The target is a WYL domain-containing protein from Bacillaceae.

Target sequence: MGYLFRESMDHQKPIQVIYLSKKGEISQRNIIIMKKTATSIIARCLLRGKMRTFRVDQILAASFTSSDYSS

Starting nanobody, numbered sequentially along the chain: DVQLVESGGGSVQAGGSLRLSCAASGKTSNIILMGWFRQAPGKEREGVAAGNRRGDYTYYADSVKGRFTVSLDNAENTVYLQMNSLKPEDTALYYCAALALISMYSGGLSVEWYWGQGTQVTVSS

Co-folded model of the target and the binder:
């Protein structure tokens, strides 16, 4: 995930994350990472444009989005 | 596909302990989370505990914190639930669950839940 996070921050590449909330809910989100700390990322959520903080240990998976970087 | 086989359910008196096990087989390399859900008669199924594949995050429902411990053995593709200080309200059918990544043809992420058949836990007062 480090490579994906760096690419998102440095080049404003959208990524998709699978996130496990503290309430135990699974979500899929498209984000662009603005800042990373040791334990968290601060990112713009592309659906609504709002900034959110995500804990890295609660990100279960990440990938570049297909609409921006494949085919 | 992923297949899940639970074991370890049974009957105990209140205050007792049980340990549930669930072994995964099939395309287990795609599993990103394993855990346990439960459903009592007449109630909605609820999440009990889960651990991510990296082993650095665990989720617990408030009702089981401090009494239950989830653990993953990645080498055996097995999730465990250690249940201590059991109460009659813990009586339920317990389901092993695994969340797996499915790679889409276009390279996006999607996920699918896989479920075991369930194992009964009964706690008598």
């Amino acid at each position: 995930m480090g490579y994906l996070f760096r690419e998102s921050m440095d080049h404003q590449k959208p990524i998709q994350v699978i996130y496990l909330s503290k309430k135990g809910e699974i979500s899929q989100r498209n984000i662009i990472i603005m800042k990373k700390t040791a334990t968290s990322i601060i990112a713009r959520c592309l659906l609504r444009g709002k900034m959110r903080t995500f804990r890295v240990d609660q990100i279960l998976a990440a990938s570049f989005t297909s609409s921006d970087y494949s085919s | 596909d992923v297949q899940l086989v639970e074991s370890g359910g049974g009957s105990v008196q209140a205050g007792g302990s049980l340990r549930l096990s669930c072994a995964a087989s099939g395309k287990t390399s795609n599993i990103i989370l394993m855990g346990w859900f439960r459903q009592a008669p007449g109630k909605e199924r609820e999440g009990v505990a889960a651990g991510n594949r990296r082993g650095d995050y665990t989720y617990y429902a408030d009702s089981v914190k401090g009494r239950f411990t989830v653990s993953l053995d990645n080498a055996e593709n097995t999730v465990y639930l250690q249940m201590n200080s059991l109460k009659p309200e813990d009586t339920a059918l317990y389901y092993c669950a695994a969340l797996a990544l499915i790679s889409m043809y276009s390279g996006g992420l999607s996920v699918e839940w896989y479920w075991g058949q369930g194992t009964q836990v009964t706690v008598s007062s």

All structures and binding outcomes here are computed, and none has been measured.

## Isoleucine at 57

The binder's Y57, in CDR2, rests against target L20, D57 and Q58. Would the Y57I variant bind better or worse than the parent sequence, our best design so far?

Neither: predicted binding is about the same, and the parent sequence stays. Isoleucine trades target L20 for L60, while binder N52 and R54 lose hydrogen bonds to the backbone around target D57. Those bonds may be less important than they look.

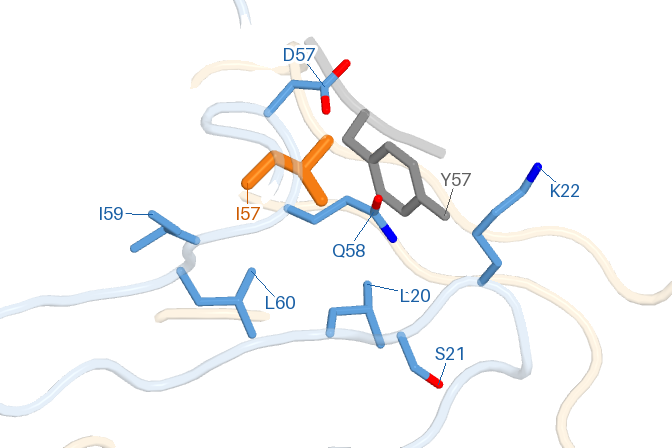
Y57I beside target L20, D57, Q58 and L60, with the old side chain gray, the new one orange and target residues blue. Throughout, dashed lines are the polar contacts of just the one model drawn; only those that persist from model to model count as bonds in the text.

## Tryptophan at 54

Binder R54, also in CDR2, hydrogen-bonds to the backbone of target V56, D57 and I59. Would R54W hurt the binder's grip?

Yes, it is predicted to weaken binding, and is dropped. The complex cannot be modelled reliably. A rigid indole may be a poor substitute for a flexible, polar arginine.

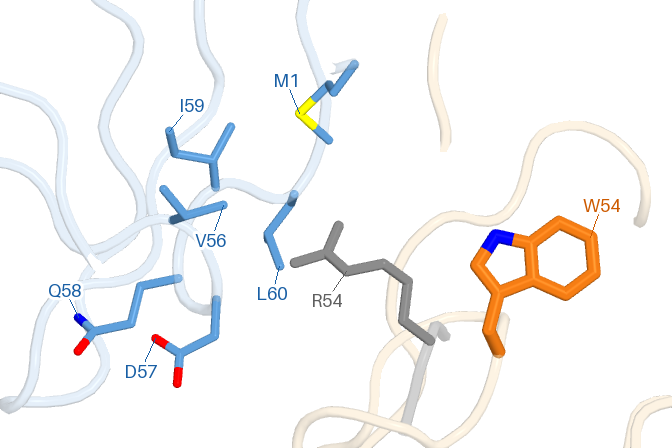
R54W near target V56, D57 and I59.

## Valine at 54

What does R54V, replacing the same backbone-binding arginine, do to the strength of the complex?

It weakens it in the prediction, again leaving the placement uncertain. With both a large and a small hydrophobic residue set aside, bulk alone is an unlikely explanation. This position may prefer polarity or positive charge.

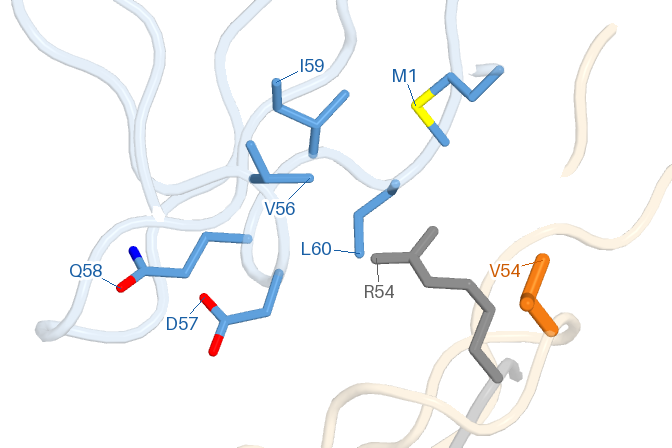
R54V near target V56, D57 and I59.

## Changes across CDR2 and CDR3

Binder N52, in CDR2, hydrogen-bonds to the backbone of target D57. In CDR3, M104 has no lasting contact, S106 grazes target S66, and L109 lies against target I18, A61, A62 and S63 with a backbone hydrogen bond to Q16. Can we order N52P/M104Y/S106R/L109M without worrying about losing binding?

Yes, predicted binding improves, and this variant becomes the parent sequence. M109 keeps the leucine's contacts, adds packing against target Q16 and V17, and gains a backbone hydrogen bond to Q28. P52 meets target L60, while Y104 and R106 engage little more than their predecessors. Better packing may outweigh the loss of the hydrogen bonds from binder positions 52 and 54, but no single mutation can be credited.

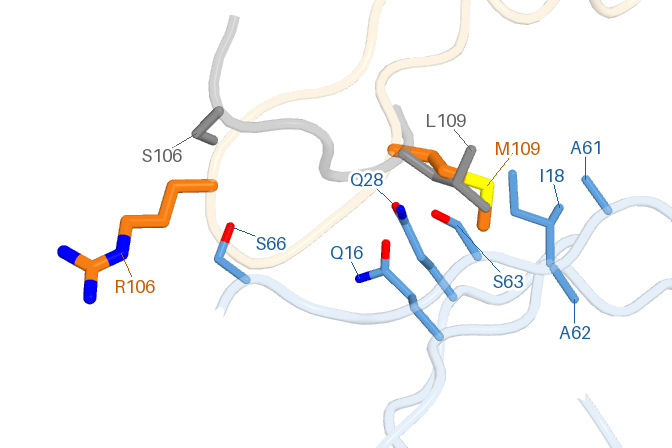
L109M and S106R with target Q16, I18, Q28, A61, S63 and S66.

## Changes in all three loops

Binder L33, in CDR1, touches target L60, and Y59, in CDR2, covers the target's K22–G24 loop. In CDR3, L101 brushes target I18 and A61, and G108 brushes Q16. Would L33M/Y59I/L101R/G108P disrupt binding?

Yes, predicted binding is badly disrupted, with no trustworthy arrangement, so none of these is kept. Losing an aromatic ring, placing a charge by hydrophobic residues or stiffening the loop could each contribute.

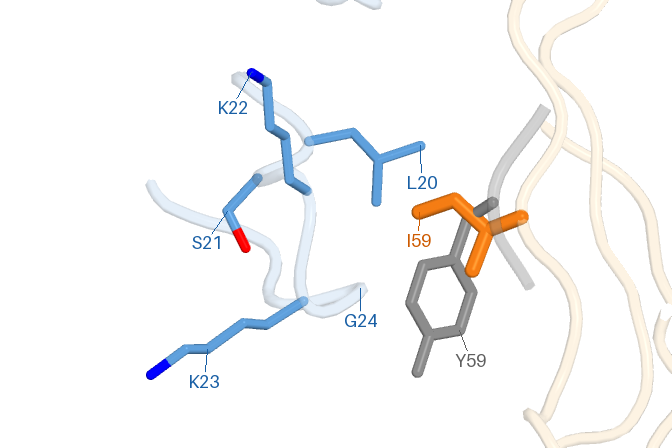
Y59I beside target K22, K23 and G24.

## Aspartate at 57

Binder Y57 still lies against target L20, D57 and Q58. Would Y57D strengthen the grip?

No, the computed grip is far weaker, and the parent sequence stays. No dependable model emerges, but aspartate would remove hydrophobic surface and bring a negative charge toward the target's own D57.

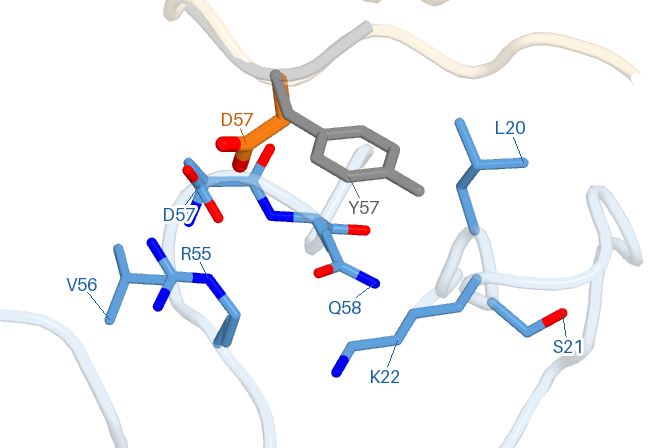
Y57D laid onto the parent sequence's pose, near target L20, D57 and Q58.

## Valine at 99

Binder L99, in CDR3, leans on target I26. Would the L99V variant bind better or worse than the parent sequence?

Far worse, by prediction, and it is discarded. The binder's position becomes uncertain. Valine is still hydrophobic, but it is shorter and branches next to the backbone, so it may fail to reach target I26 or may distort the loop.

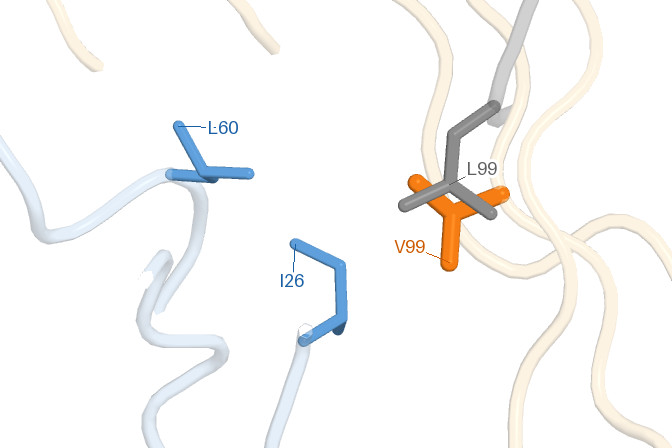
L99V with target I26 and L60.

## Arginine at 57

Would Y57R, replacing the ring that touches target L20, D57 and Q58, hurt the binder's grip?

Yes, it is expected to weaken binding, and is not kept. Arginine forms a salt bridge with target D57, but approaches the positive target R55 and loses L20 and Q58. The binder shifts, its W113 reaching target I26 as its I32 leaves target I18. The salt bridge apparently cannot repay the repulsion and lost packing.

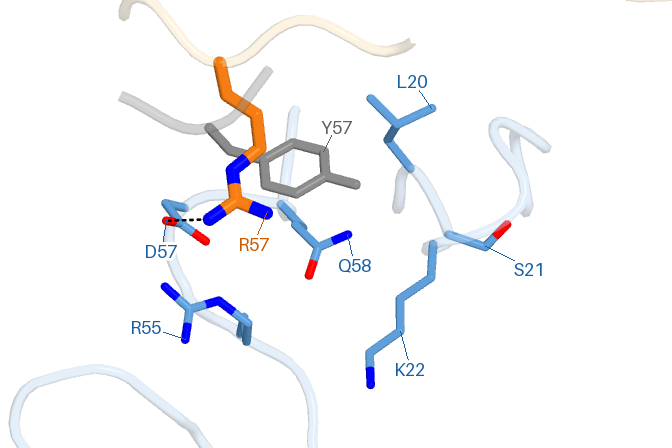
Y57R among target L20, R55, D57 and Q58.

## Leucine at 57

What does Y57L, at that same patch of target L20, D57 and Q58, do to the strength of the complex?

It weakens the modelled complex, so tyrosine stays. Leucine retains only target Q58, and binder I32 loses target I18. Since isoleucine was tolerated in the starting design, how much of the patch a side chain covers may matter more than hydrophobicity alone.

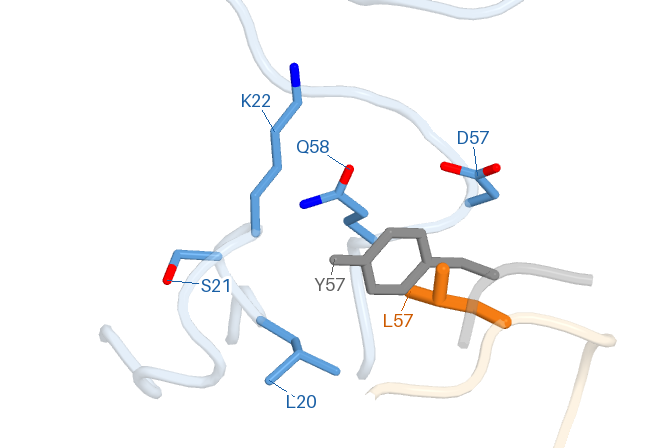
Y57L near target L20, D57 and Q58.

## Asparagine at 99

Binder L99 makes a hydrophobic contact with target I26. Can we order L99N without worrying about losing binding?

No, predicted binding drops sharply, without a reliable structure, and leucine stays. Asparagine branches where leucine does, but it is polar. Together with valine, it suggests that this position needs both leucine's shape and its nonpolar surface.

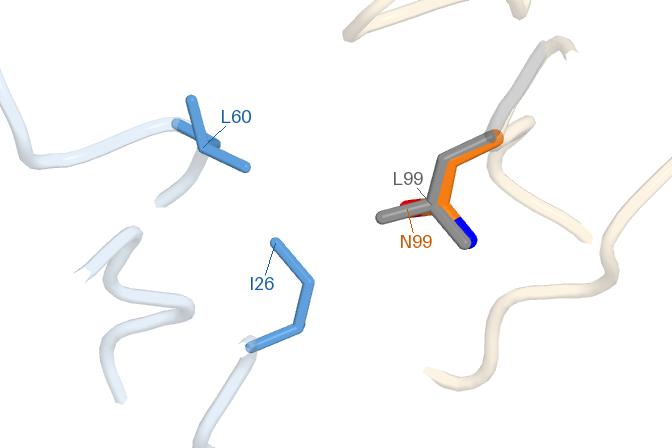
L99N laid onto the parent sequence's pose, near target I26 and L60.

## Glutamate at 101

Binder L101 makes only glancing contact with target I18 and A61. Would L101E disrupt binding?

Yes, severely in the prediction, and the variant is rejected. Its placement is unresolved, but a carboxylate here would probably shed water with no partner to compensate. Even a light contact can sit in surroundings that resist charge.

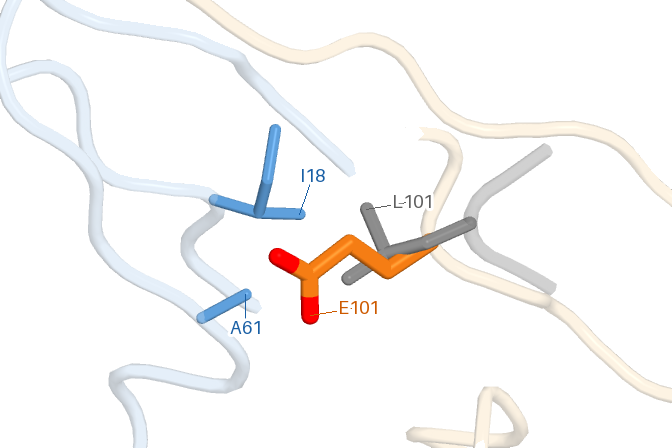
L101E beside target I18 and A61.

## Serine at 109

Binder M109 spreads over target Q16–I18 and A61–S63, with backbone hydrogen bonds to Q16 and Q28. Would M109S strengthen the grip?

No, the predicted grip weakens greatly, and methionine stays. The complex has no convincing model. Serine could still make backbone bonds, so the likely loss is the long nonpolar side chain bridging these target strands.

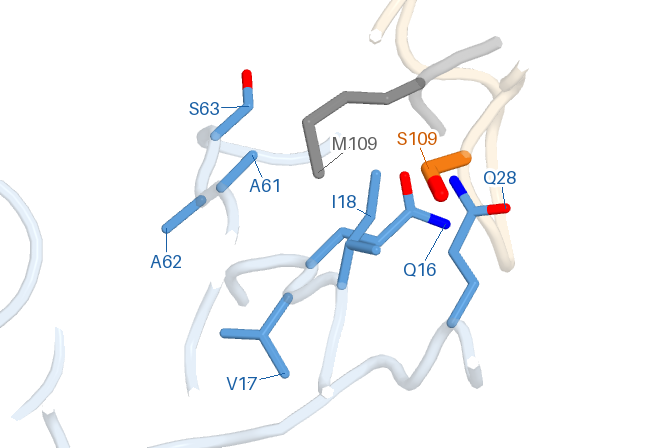
M109S laid onto the parent sequence's pose, near target Q16, I18, Q28 and A61–S63.

## Phenylalanine at 57

Y57F removes just the hydroxyl from the ring lying against target L20, D57 and Q58. Would this variant bind better or worse than the parent sequence?

Neither: computed binding is about level, and the parent sequence is retained. Phenylalanine keeps those contacts and also touches target K22. The ring seems to do the work, with little help from the hydroxyl.

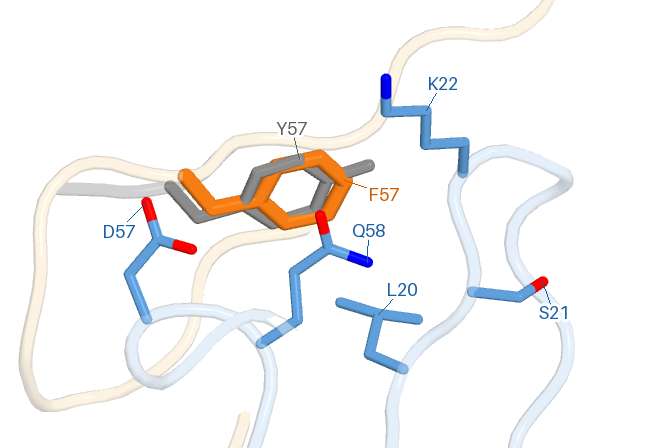
Y57F with target L20, K22, D57 and Q58.

## Asparagine at 109

Would M109N, replacing the methionine that spans target Q16–I18 and A61–S63, hurt the binder's grip?

Yes, predicted binding falls steeply, no clear binding mode appears, and the mutation is dropped. Asparagine is larger than serine, yet also fares badly. Leucine and methionine both settle here, which points to a need for a sizeable hydrophobic residue.

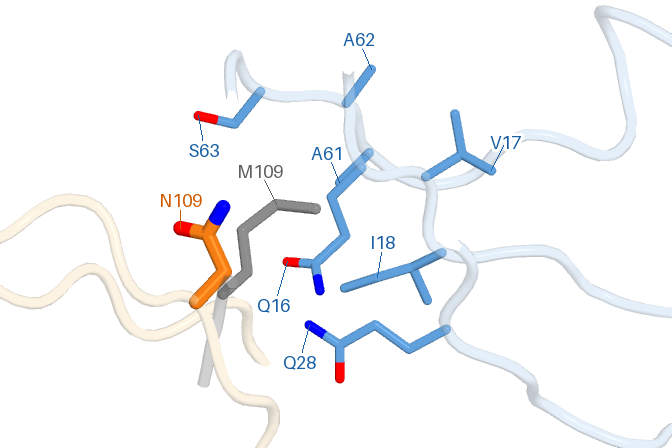
M109N laid onto the parent sequence's pose, near target Q16, I18, Q28 and A61–S63.

## Leucine at 32

Binder I32, in CDR1, sits against target I18, L60 and A61. What does I32L do to the strength of the complex?

Nothing notable is predicted, so isoleucine stays. Leucine holds target L60 and A61 but lets go of I18, suggesting some freedom in hydrophobic shape here.

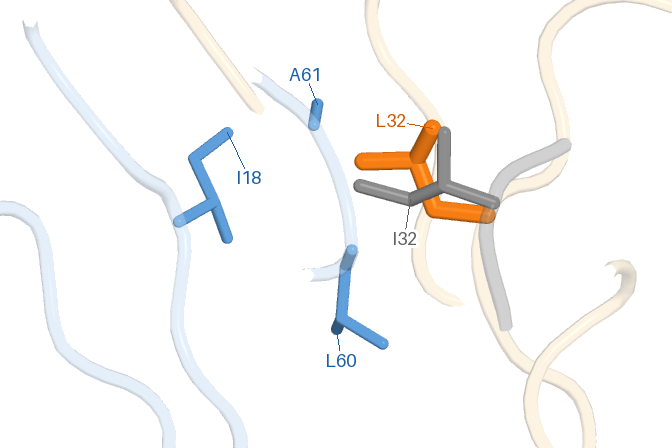
I32L with target I18, L60 and A61.

## Changes at 33, 57, 106 and 107

Binder L33 touches target L60, and Y57 covers target L20, D57 and Q58. In CDR3, R106 skims target S66, with which G107 makes a backbone hydrogen bond. Can we order L33G/Y57S/R106S/G107K without worrying about losing binding?

No, binding is expected to drop heavily, and the set is discarded. No credible arrangement is found. Stripping hydrophobic bulk from 33 and 57 is a plausible cause, as is replacing a flexible glycine, but the effects cannot be separated.

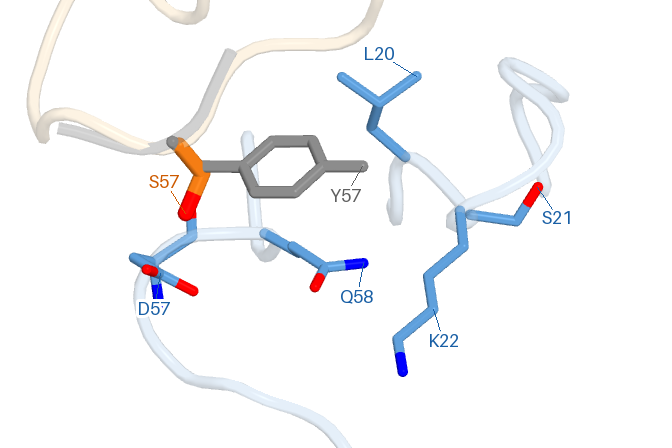
Y57S laid onto the parent sequence's pose, near target L20, D57 and Q58.

## Isoleucine at 111

Binder V111, in CDR3, rests on target I18. Would V111I disrupt binding?

No, it enhances predicted binding and gives us a new parent sequence. Isoleucine keeps target I18, and binder G108 gains a hydrogen bond with target F64, backbone to backbone, although binder I32 loses target I18. The extra carbon may fill the space better and help seat the loop.

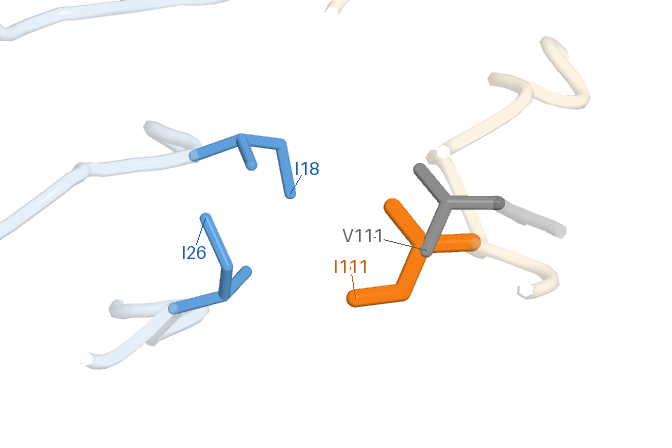
V111I beside target I18 and I26.

## Isoleucine at 101

In this parent sequence, binder L101 contacts target A61. Would L101I strengthen the grip?

Yes, computed binding strengthens, and the mutation is carried forward. Isoleucine itself only grazes target I18 and A61, but binder I32 now packs against both, and binder Y104 reaches target S63. The bond from binder G108 to target F64 disappears. The benefit seems indirect, with a reshaped but still hydrophobic residue letting its neighbors fit better.

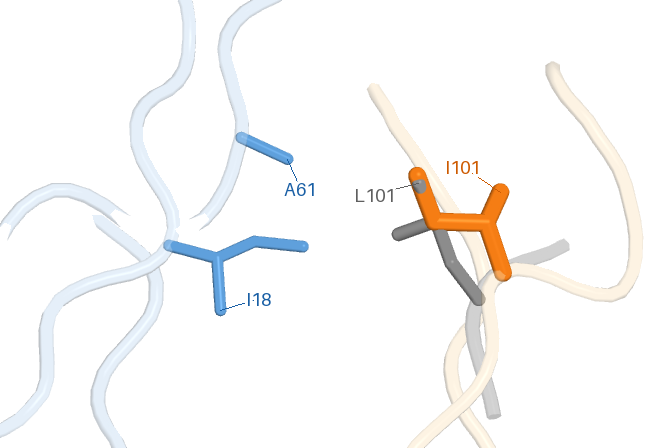
L101I beside target I18 and A61.

## Threonine at 56

Binder D56, in CDR2, touched target D57 in the starting design but now has no persistent contact. Would the D56T variant bind better or worse than the parent sequence?

Better, according to the prediction, and it is kept. Threonine makes no persistent contact either, so contacts do not explain the gain. Removing a negative charge near target D57 may help.

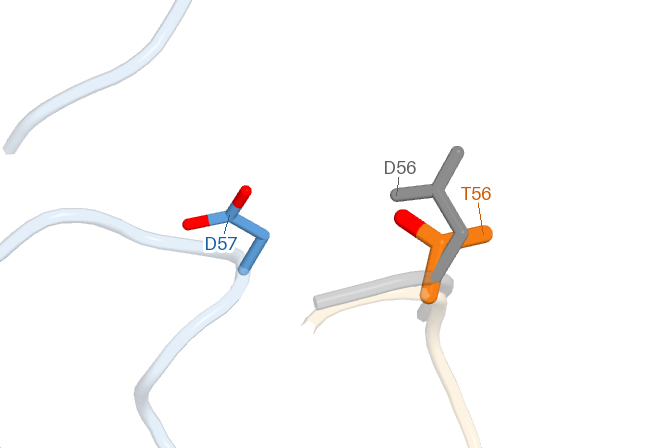
D56T near target D57.

## What this target wants

The best design carries N52P/D56T/L101I/M104Y/S106R/L109M/V111I. It has a confidently modelled interface and is predicted to bind far better than the starting nanobody.

Final sequence: DVQLVESGGGSVQAGGSLRLSCAASGKTSNIILMGWFRQAPGKEREGVAAGPRRGTYTYYADSVKGRFTVSLDNAENTVYLQMNSLKPEDTALYYCAALAIISYYRGGMSIEWYWGQGTQVTVSS

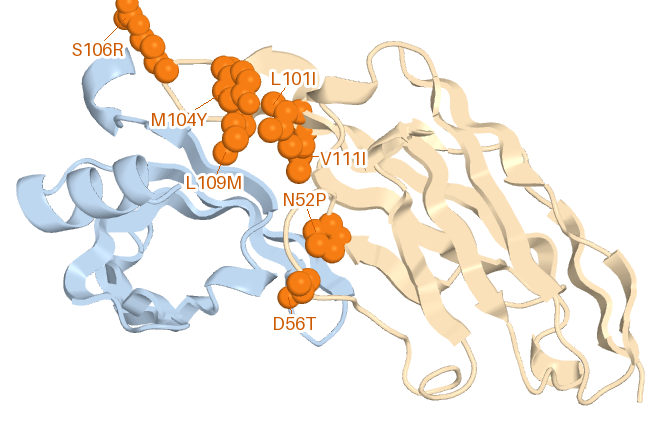
The whole final complex, with the target pale blue, the binder pale orange and side chains that differ from the start as orange spheres.

The predictions favor closely fitted hydrophobic side chains over the target's strands, especially its I18, I26, L60 and A61. In the binder's CDR3, that means leucine at 99, isoleucine at 101 and 111, and a long nonpolar residue such as methionine at 109. Backbone hydrogen bonds from binder 106, 107 and 109 tie the loop to target Q16, Q28, T65 and S66.

In CDR1, isoleucine or leucine at 32 suits target L60 and A61, with binder L33 alongside. In CDR2, an aromatic ring at 57 covers target L20, D57 and Q58, and threonine is preferred to aspartate at 56. Binder Y59 lies over the target's K22–G24 loop, though neither it nor L33 was varied alone.

The predictions argue against small or polar residues at binder 99 and 109, negative charge at 101, leucine or either charge at 57, and tryptophan or valine at 54. On this target, they favor preserving nonpolar packing over trading it for a salt bridge.